Target, a universal stress protein from Arthrobacter: MVEPAQFKKIVVGVDGSDSSVQALLQAQALAVPLGATLEAVTCWEIPQLYDRYVVLQADDFRDSAEKVQQDALTRAFGNEVPRNVTARLVHGSPKSALIEESKSASMLVLGRRGHGRFAGHLFGSVSSSLVVHAHCPVLVVQLPDAGEASSA

Starting nanobody: QVQLQESGGGLVQAGGSLRLSCAASERSLSVNAVGWFRQAPGREREFLAQIALAGGRPYYAESVKDRTTISRDNAKNTVYLEMNNLNADDTGIYFCAASSYLGTSDPRHYDYWGQGTQVTVSS

The site spanned a target helix carrying Asp59, Arg62, Asp63 and Glu66, and neighbouring strands carrying Glu39, Trp44 and Thr86 to Leu89. The nanobody's CDR1 touched both elements, CDR2 faced the helix, and CDR3 ran mainly along the strand containing Ala87. Residues are numbered sequentially along each chain, not by an antibody scheme. All structures and binding outcomes here were predicted by computer, not measured.

## Trial 1: A52S, A54S, Y101N

In CDR2, Ala52 grazed the target's Glu66 and Ala54 packed against Arg62 and Asp63. In CDR3, Tyr101 hydrogen-bonded to Glu39 and lay against Thr86 and Arg88. Together the mutations gave a large predicted gain and became the baseline. Both serines hydrogen-bonded to Glu66, Asn101 bonded to Thr86, and the binder's Arg57 gained a salt bridge to Glu66. Small hydroxyl donors plausibly suited this carboxylate, though no mutation was tested alone.

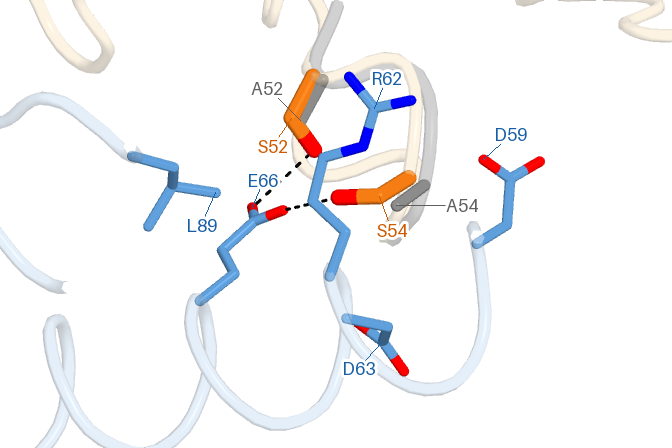
A54S and A52S near target Arg62, Asp63 and Glu66, with old side chains gray, new ones orange and target residues blue. The close-ups each come from a single predicted structure, whose polar contacts are dashed; the discussion ignores those that don't recur across predictions.

## Trial 2: N32W

Asn32 in CDR1 hydrogen-bonded to the target's Arg62 and the backbone of Leu89. Tryptophan was expected to reduce affinity sharply, and no reliable pose emerged. Its bulky ring probably could not fit or reproduce the amide's bonds.

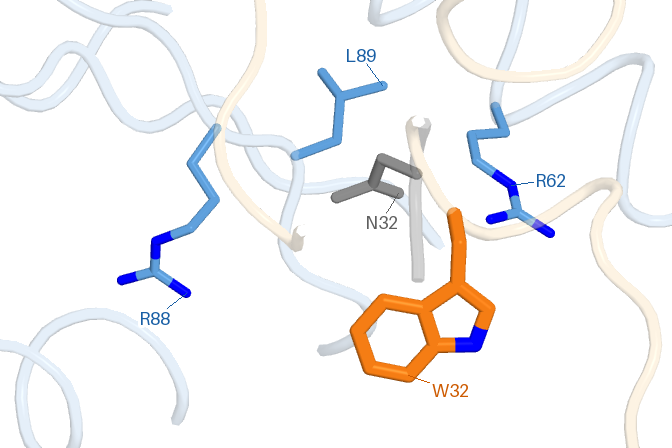
N32W overlaid on the earlier pose, with target Arg62, Arg88 and Leu89.

## Trial 3: G55D

The backbone of Gly55 in CDR2 hydrogen-bonded to the target's Glu66. Aspartate brought a large predicted loss and left the pose uncertain. Repulsion from Asp63 and Glu66 was a likely cause.

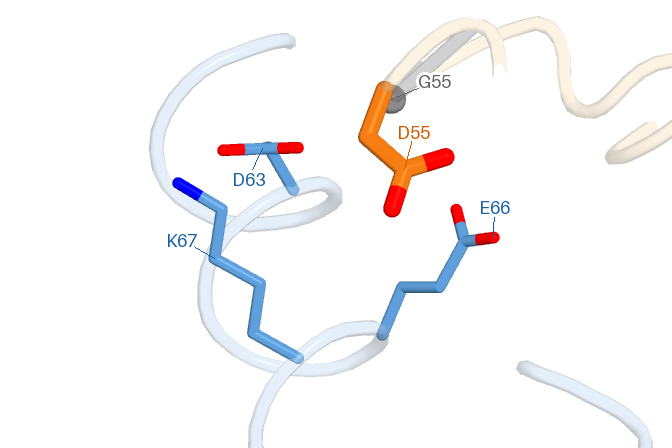
G55D beside target Asp63, Glu66 and Lys67.

## Trial 4: S28G, S54M, H109I

Ser28 in CDR1 brushed the target's Arg62, and His109 in CDR3 brushed Thr86. Ser54 packed against Arg62 and Asp63 and bonded to Glu66. Predicted affinity fell steeply, with no dependable pose. Losing the Ser54 hydroxyl may have mattered, but the three effects could not be separated.

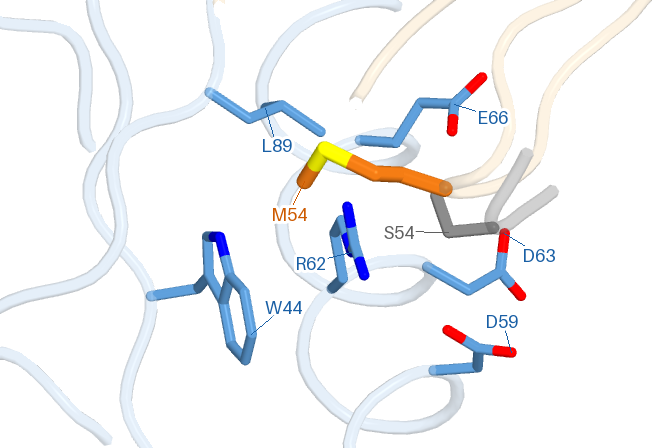
S54M overlaid on the earlier pose, near target Arg62, Asp63 and Glu66.

## Trial 5: R57N

Arg57 in CDR2 formed salt bridges with the target's Asp63 and Glu66, while lying near the like-charged Lys67. The predicted loss with asparagine was large, and the complex could not be modelled confidently. A short, neutral side chain presumably lacked the charge and reach this acidic patch favored.

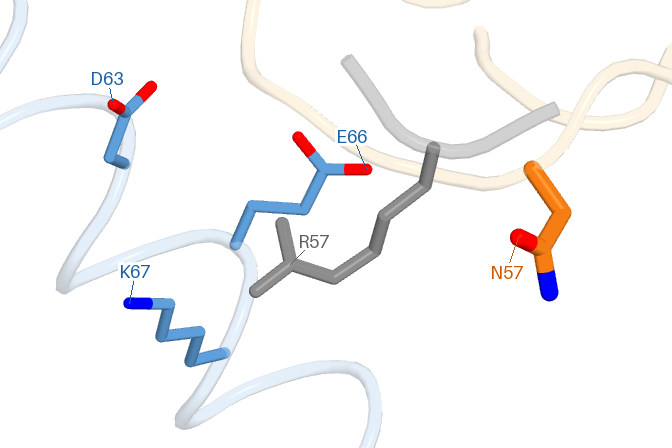
R57N with target Asp63, Glu66 and Lys67.

## Trial 6: G103Y

Gly103 in CDR3 made no consistent contact with the target. Tyrosine was expected to enhance affinity and joined the baseline. It hydrogen-bonded to Gln70 and packed against Leu73, Val81 and Ala87, apparently covering an unused hydrophobic patch with a polar rim. The binder's Asn101 also gained a bond to Glu39.

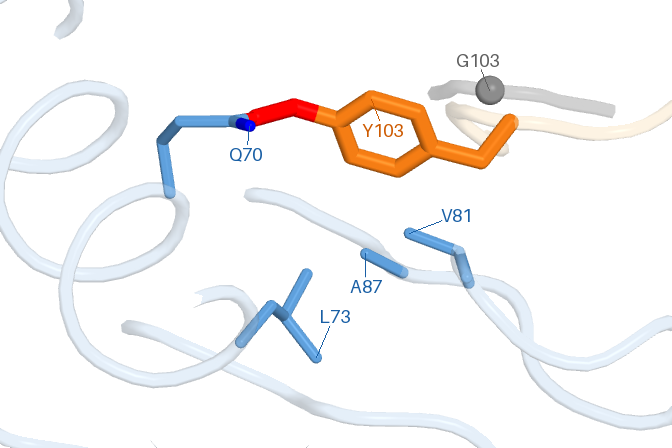
G103Y among target Gln70, Leu73, Val81 and Ala87.

## Trial 7: L53F, S100T, Y103F

Leu53 in CDR2 grazed the target's Arg62, Ser100 in CDR3 bonded to Arg88, and Tyr103 bonded to Gln70 from its hydrophobic patch. The result was a predicted loss. Phe103 kept the packing but lost the hydrogen bond, Thr100 only skimmed Ala87 and Arg88, and Phe53 made no lasting contact. The binder's Gly55 also lost its bond to Glu66. Any of these changes could have contributed.

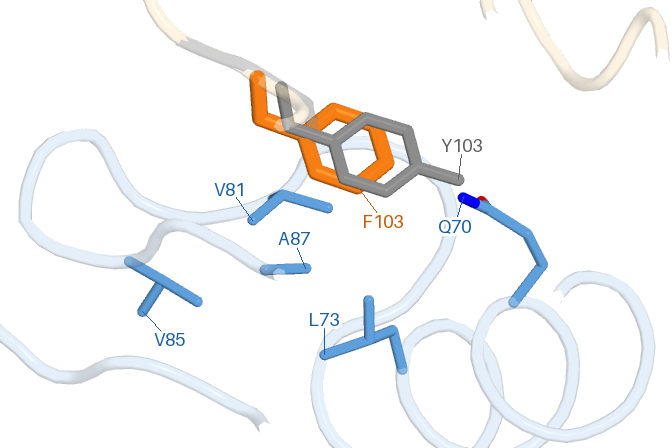
Y103F near target Gln70, Leu73, Val81 and Ala87.

## Trial 8: L29Y

Leu29 in CDR1 rested on the target's Trp44 and His91, and its backbone bonded to Arg62. Tyrosine left predicted affinity about level and was not kept. It added packing against Val54 and Ala58 but lacked the backbone bond, perhaps an even trade.

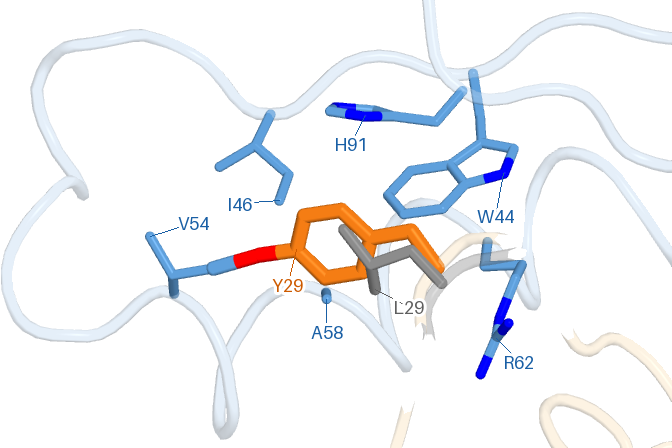
L29Y with target Trp44, Val54, Ala58, Arg62 and His91.

## Trial 9: L102R

Leu102 in CDR3 packed against the target's Glu66, Ala87 and Leu89, with backbone bonds to Thr86 and Ala87. Arginine produced a predicted gain and was carried forward. It kept the Ala87 backbone pairing, formed a salt bridge with Glu66, and hydrogen-bonded to Gln69 and Gln70. Its long stem probably preserved some packing while its charged tip reached the polar helix. Meanwhile, the binder's Ser54 switched its bond from Glu66 to Asp63, and Tyr103 lost contact with Leu73.

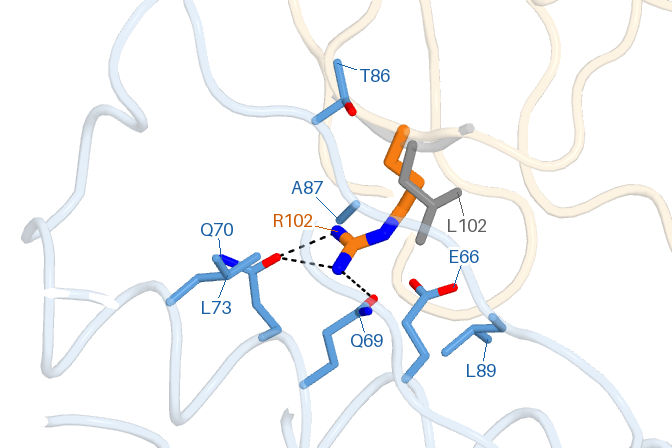
L102R with target Glu66, Gln69, Gln70 and Ala87.

## Trial 10: S54K, Y59K, S100D

Ser54 bonded to the target's Asp63, Tyr59 in CDR2 bonded to Arg83, and Ser100 packed against Arg88. The combination was expected to reduce affinity greatly and yielded no trustworthy pose. Lys54 and Asp100 offered complementary charges on paper, but crowding, or repulsion between Lys59 and Arg83, may have outweighed them.

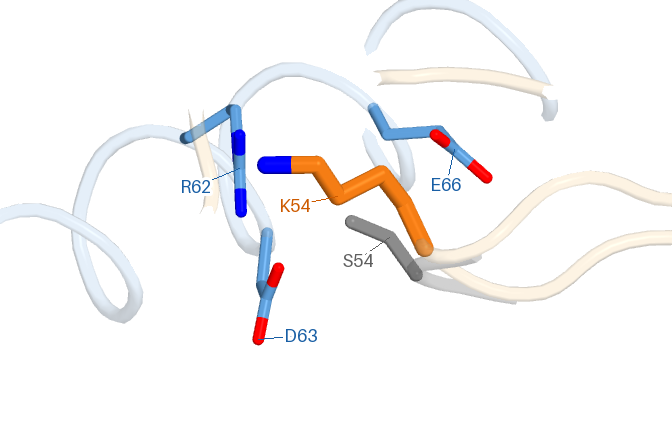
S54K overlaid on the earlier pose, beside target Arg62, Asp63 and Glu66.

## Trial 11: G55L

Gly55 still held the target's Glu66 through its backbone. With leucine, predicted affinity hardly moved, so glycine stayed. Packing against Glu66 and Lys67 replaced the hydrogen bond. A side chain could evidently fit here, which suggested that aspartate's problem had been charge rather than size.

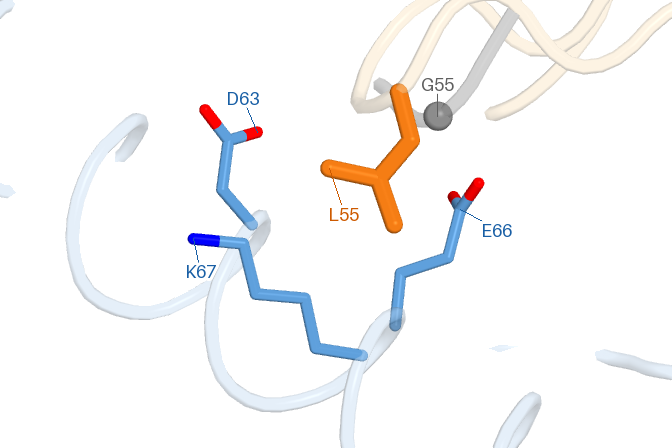
G55L near target Asp63, Glu66 and Lys67.

## Trial 12: S28L

Ser28 now hydrogen-bonded to the target's Arg62 through its backbone. Leucine led to a predicted loss. That bond survived, and elsewhere the binder gained hydrogen bonds while Ser100 lost its packing on Arg88. The contacts did not clearly explain the result.

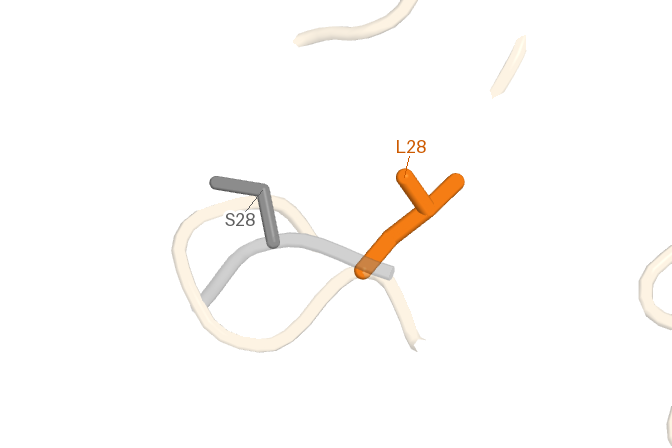
S28L, with no target residue close enough to be drawn.

## Trial 13: S54K, R57E, Y103N

Ser54 bonded to the target's Asp63, Arg57 now lay against Gln70, and Tyr103 bonded to Gln70 while covering Val81 and Ala87. A large predicted loss followed, without a credible pose. Lys54 was bulkier, Glu57 brought negative charge toward an acidic helix, and Asn103 lacked the ring, so each was a plausible cause.

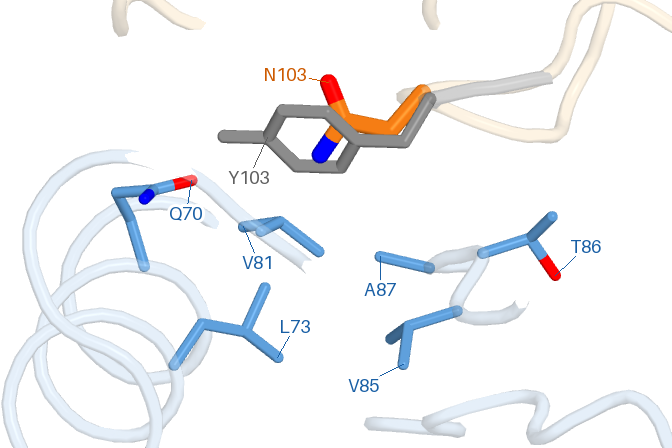
Y103N overlaid on the earlier pose, with target Gln70, Leu73, Val81 and Ala87.

## Trial 14: G55V, S100Y, T104S

Gly55 bonded to the target's Glu66, Ser100 packed against Arg88, and Thr104 in CDR3 just reached Thr86. Predicted affinity dropped heavily, and the pose was unresolved. Branched valine may have strained CDR2, or tyrosine may have crowded the target strand.

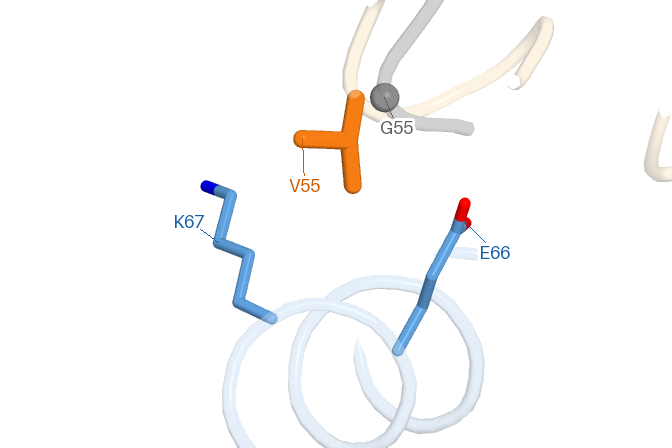
G55V beside target Glu66 and Lys67.

## Trial 15: T104S

Thr104, lightly touching the target's Thr86, was now mutated alone. Predicted affinity was essentially unchanged, and the baseline stood. Serine made the same faint contact, pointing to G55V, S100Y or both as the source of the previous loss.

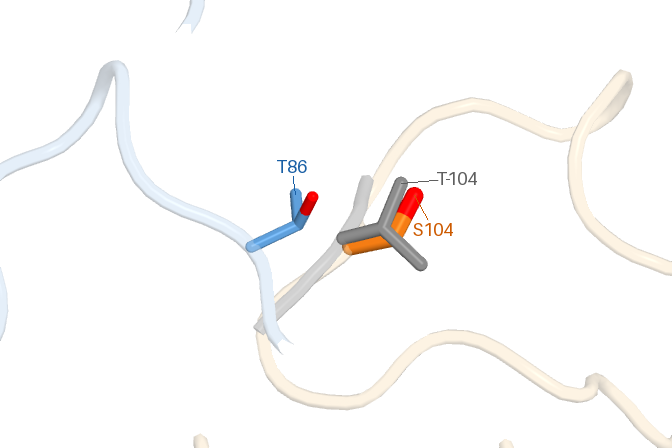
T104S next to target Thr86.

## Trial 16: R102G

Arg102 linked the target's Glu66, Gln69 and Gln70 with the backbone of Ala87. Glycine was expected to reduce affinity severely, and no convincing pose was found. Unlike leucine or arginine, it offered nothing to fill the space between helix and strand, and it may have loosened the loop.

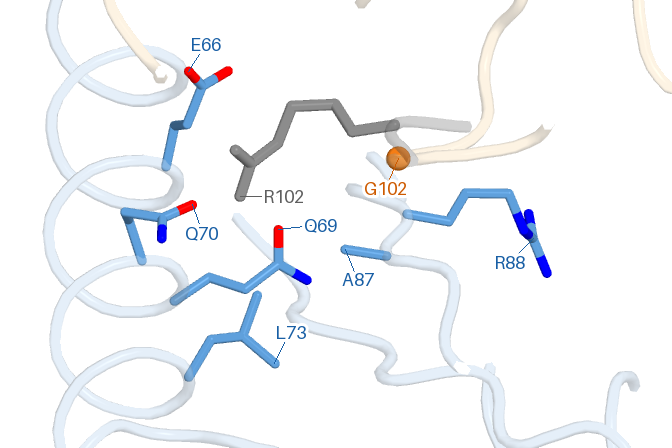
R102G overlaid on the earlier pose, with target Glu66, Gln69, Gln70 and Ala87.

## Trial 17: S52R

Ser52 hydrogen-bonded to the target's Glu66. Arginine caused a large predicted loss, with no well-defined pose. Despite its complementary charge, it was probably too big for this position, especially with the binder's Arg102 already engaging Glu66.

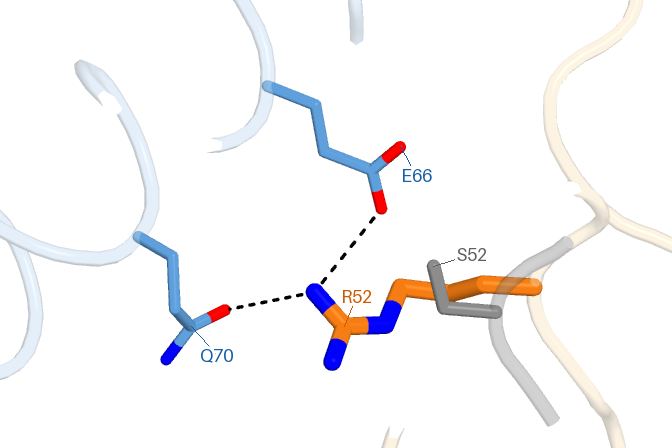
S52R near target Glu66 and Gln70.

## Trial 18: S54Y

Ser54 bonded to the target's Asp63 and packed against Glu66. Tyrosine was expected to reduce affinity and was not adopted. It packed against Asp59, Arg62 and Asp63 and bonded to Arg62, but gave up the Asp63 bond and the Glu66 contact. A small donor seemed to suit this spot better than a broad ring.

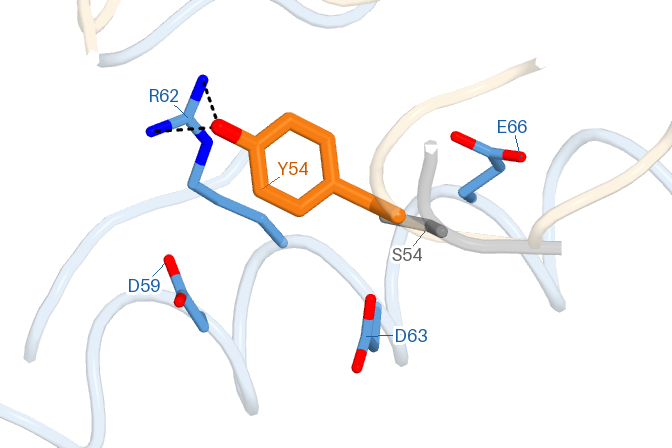
S54Y with target Asp59, Arg62, Asp63 and Glu66.

## The final design

The best design came from trial 9 and carried A52S, A54S, Y101N, L102R and G103Y. It had a confidently modelled interface and a large predicted gain over the start.

Final nanobody: QVQLQESGGGLVQAGGSLRLSCAASERSLSVNAVGWFRQAPGREREFLAQISLSGGRPYYAESVKDRTTISRDNAKNTVYLEMNNLNADDTGIYFCAASSNRYTSDPRHYDYWGQGTQVTVSS

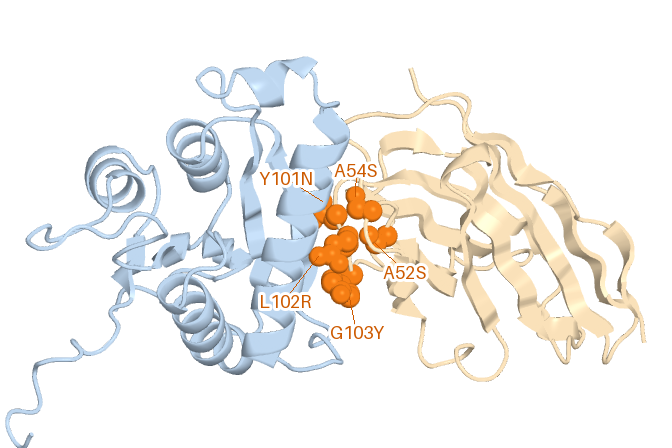
The final complex, with the target pale blue, the binder pale orange and side chains differing from the start as orange spheres.

## What this target wants

The predictions favored surrounding the target's Asp63 and Glu66 with hydrogen-bond donors and well-placed positive charge. On the binder, that meant small serines at 52 and 54, the Gly55 backbone, and arginines at 57 and 102. Arg102 also paired its backbone with the target's Ala87, tying helix to strand. Beside it, Tyr103 supplied a ring for the target's Val81 and Ala87 and a hydroxyl for Gln70.

Compact polar residues at binder positions 32, 100 and 101 lay against the target's Leu89, Arg88 and Glu39. CDR1 held the target's Arg62 through backbone bonds, while the binder's Tyr59 and Glu62 engaged Arg83.

The predictions disfavored bulk at binder positions 32, 52 and 54, leucine at 28, negative charge at 55, and removing the long side chain at 57 or 102. Tyr29, Leu55 and Ser104 were tolerated without predicted benefit. Charge appeared to help only where the side chain also fitted.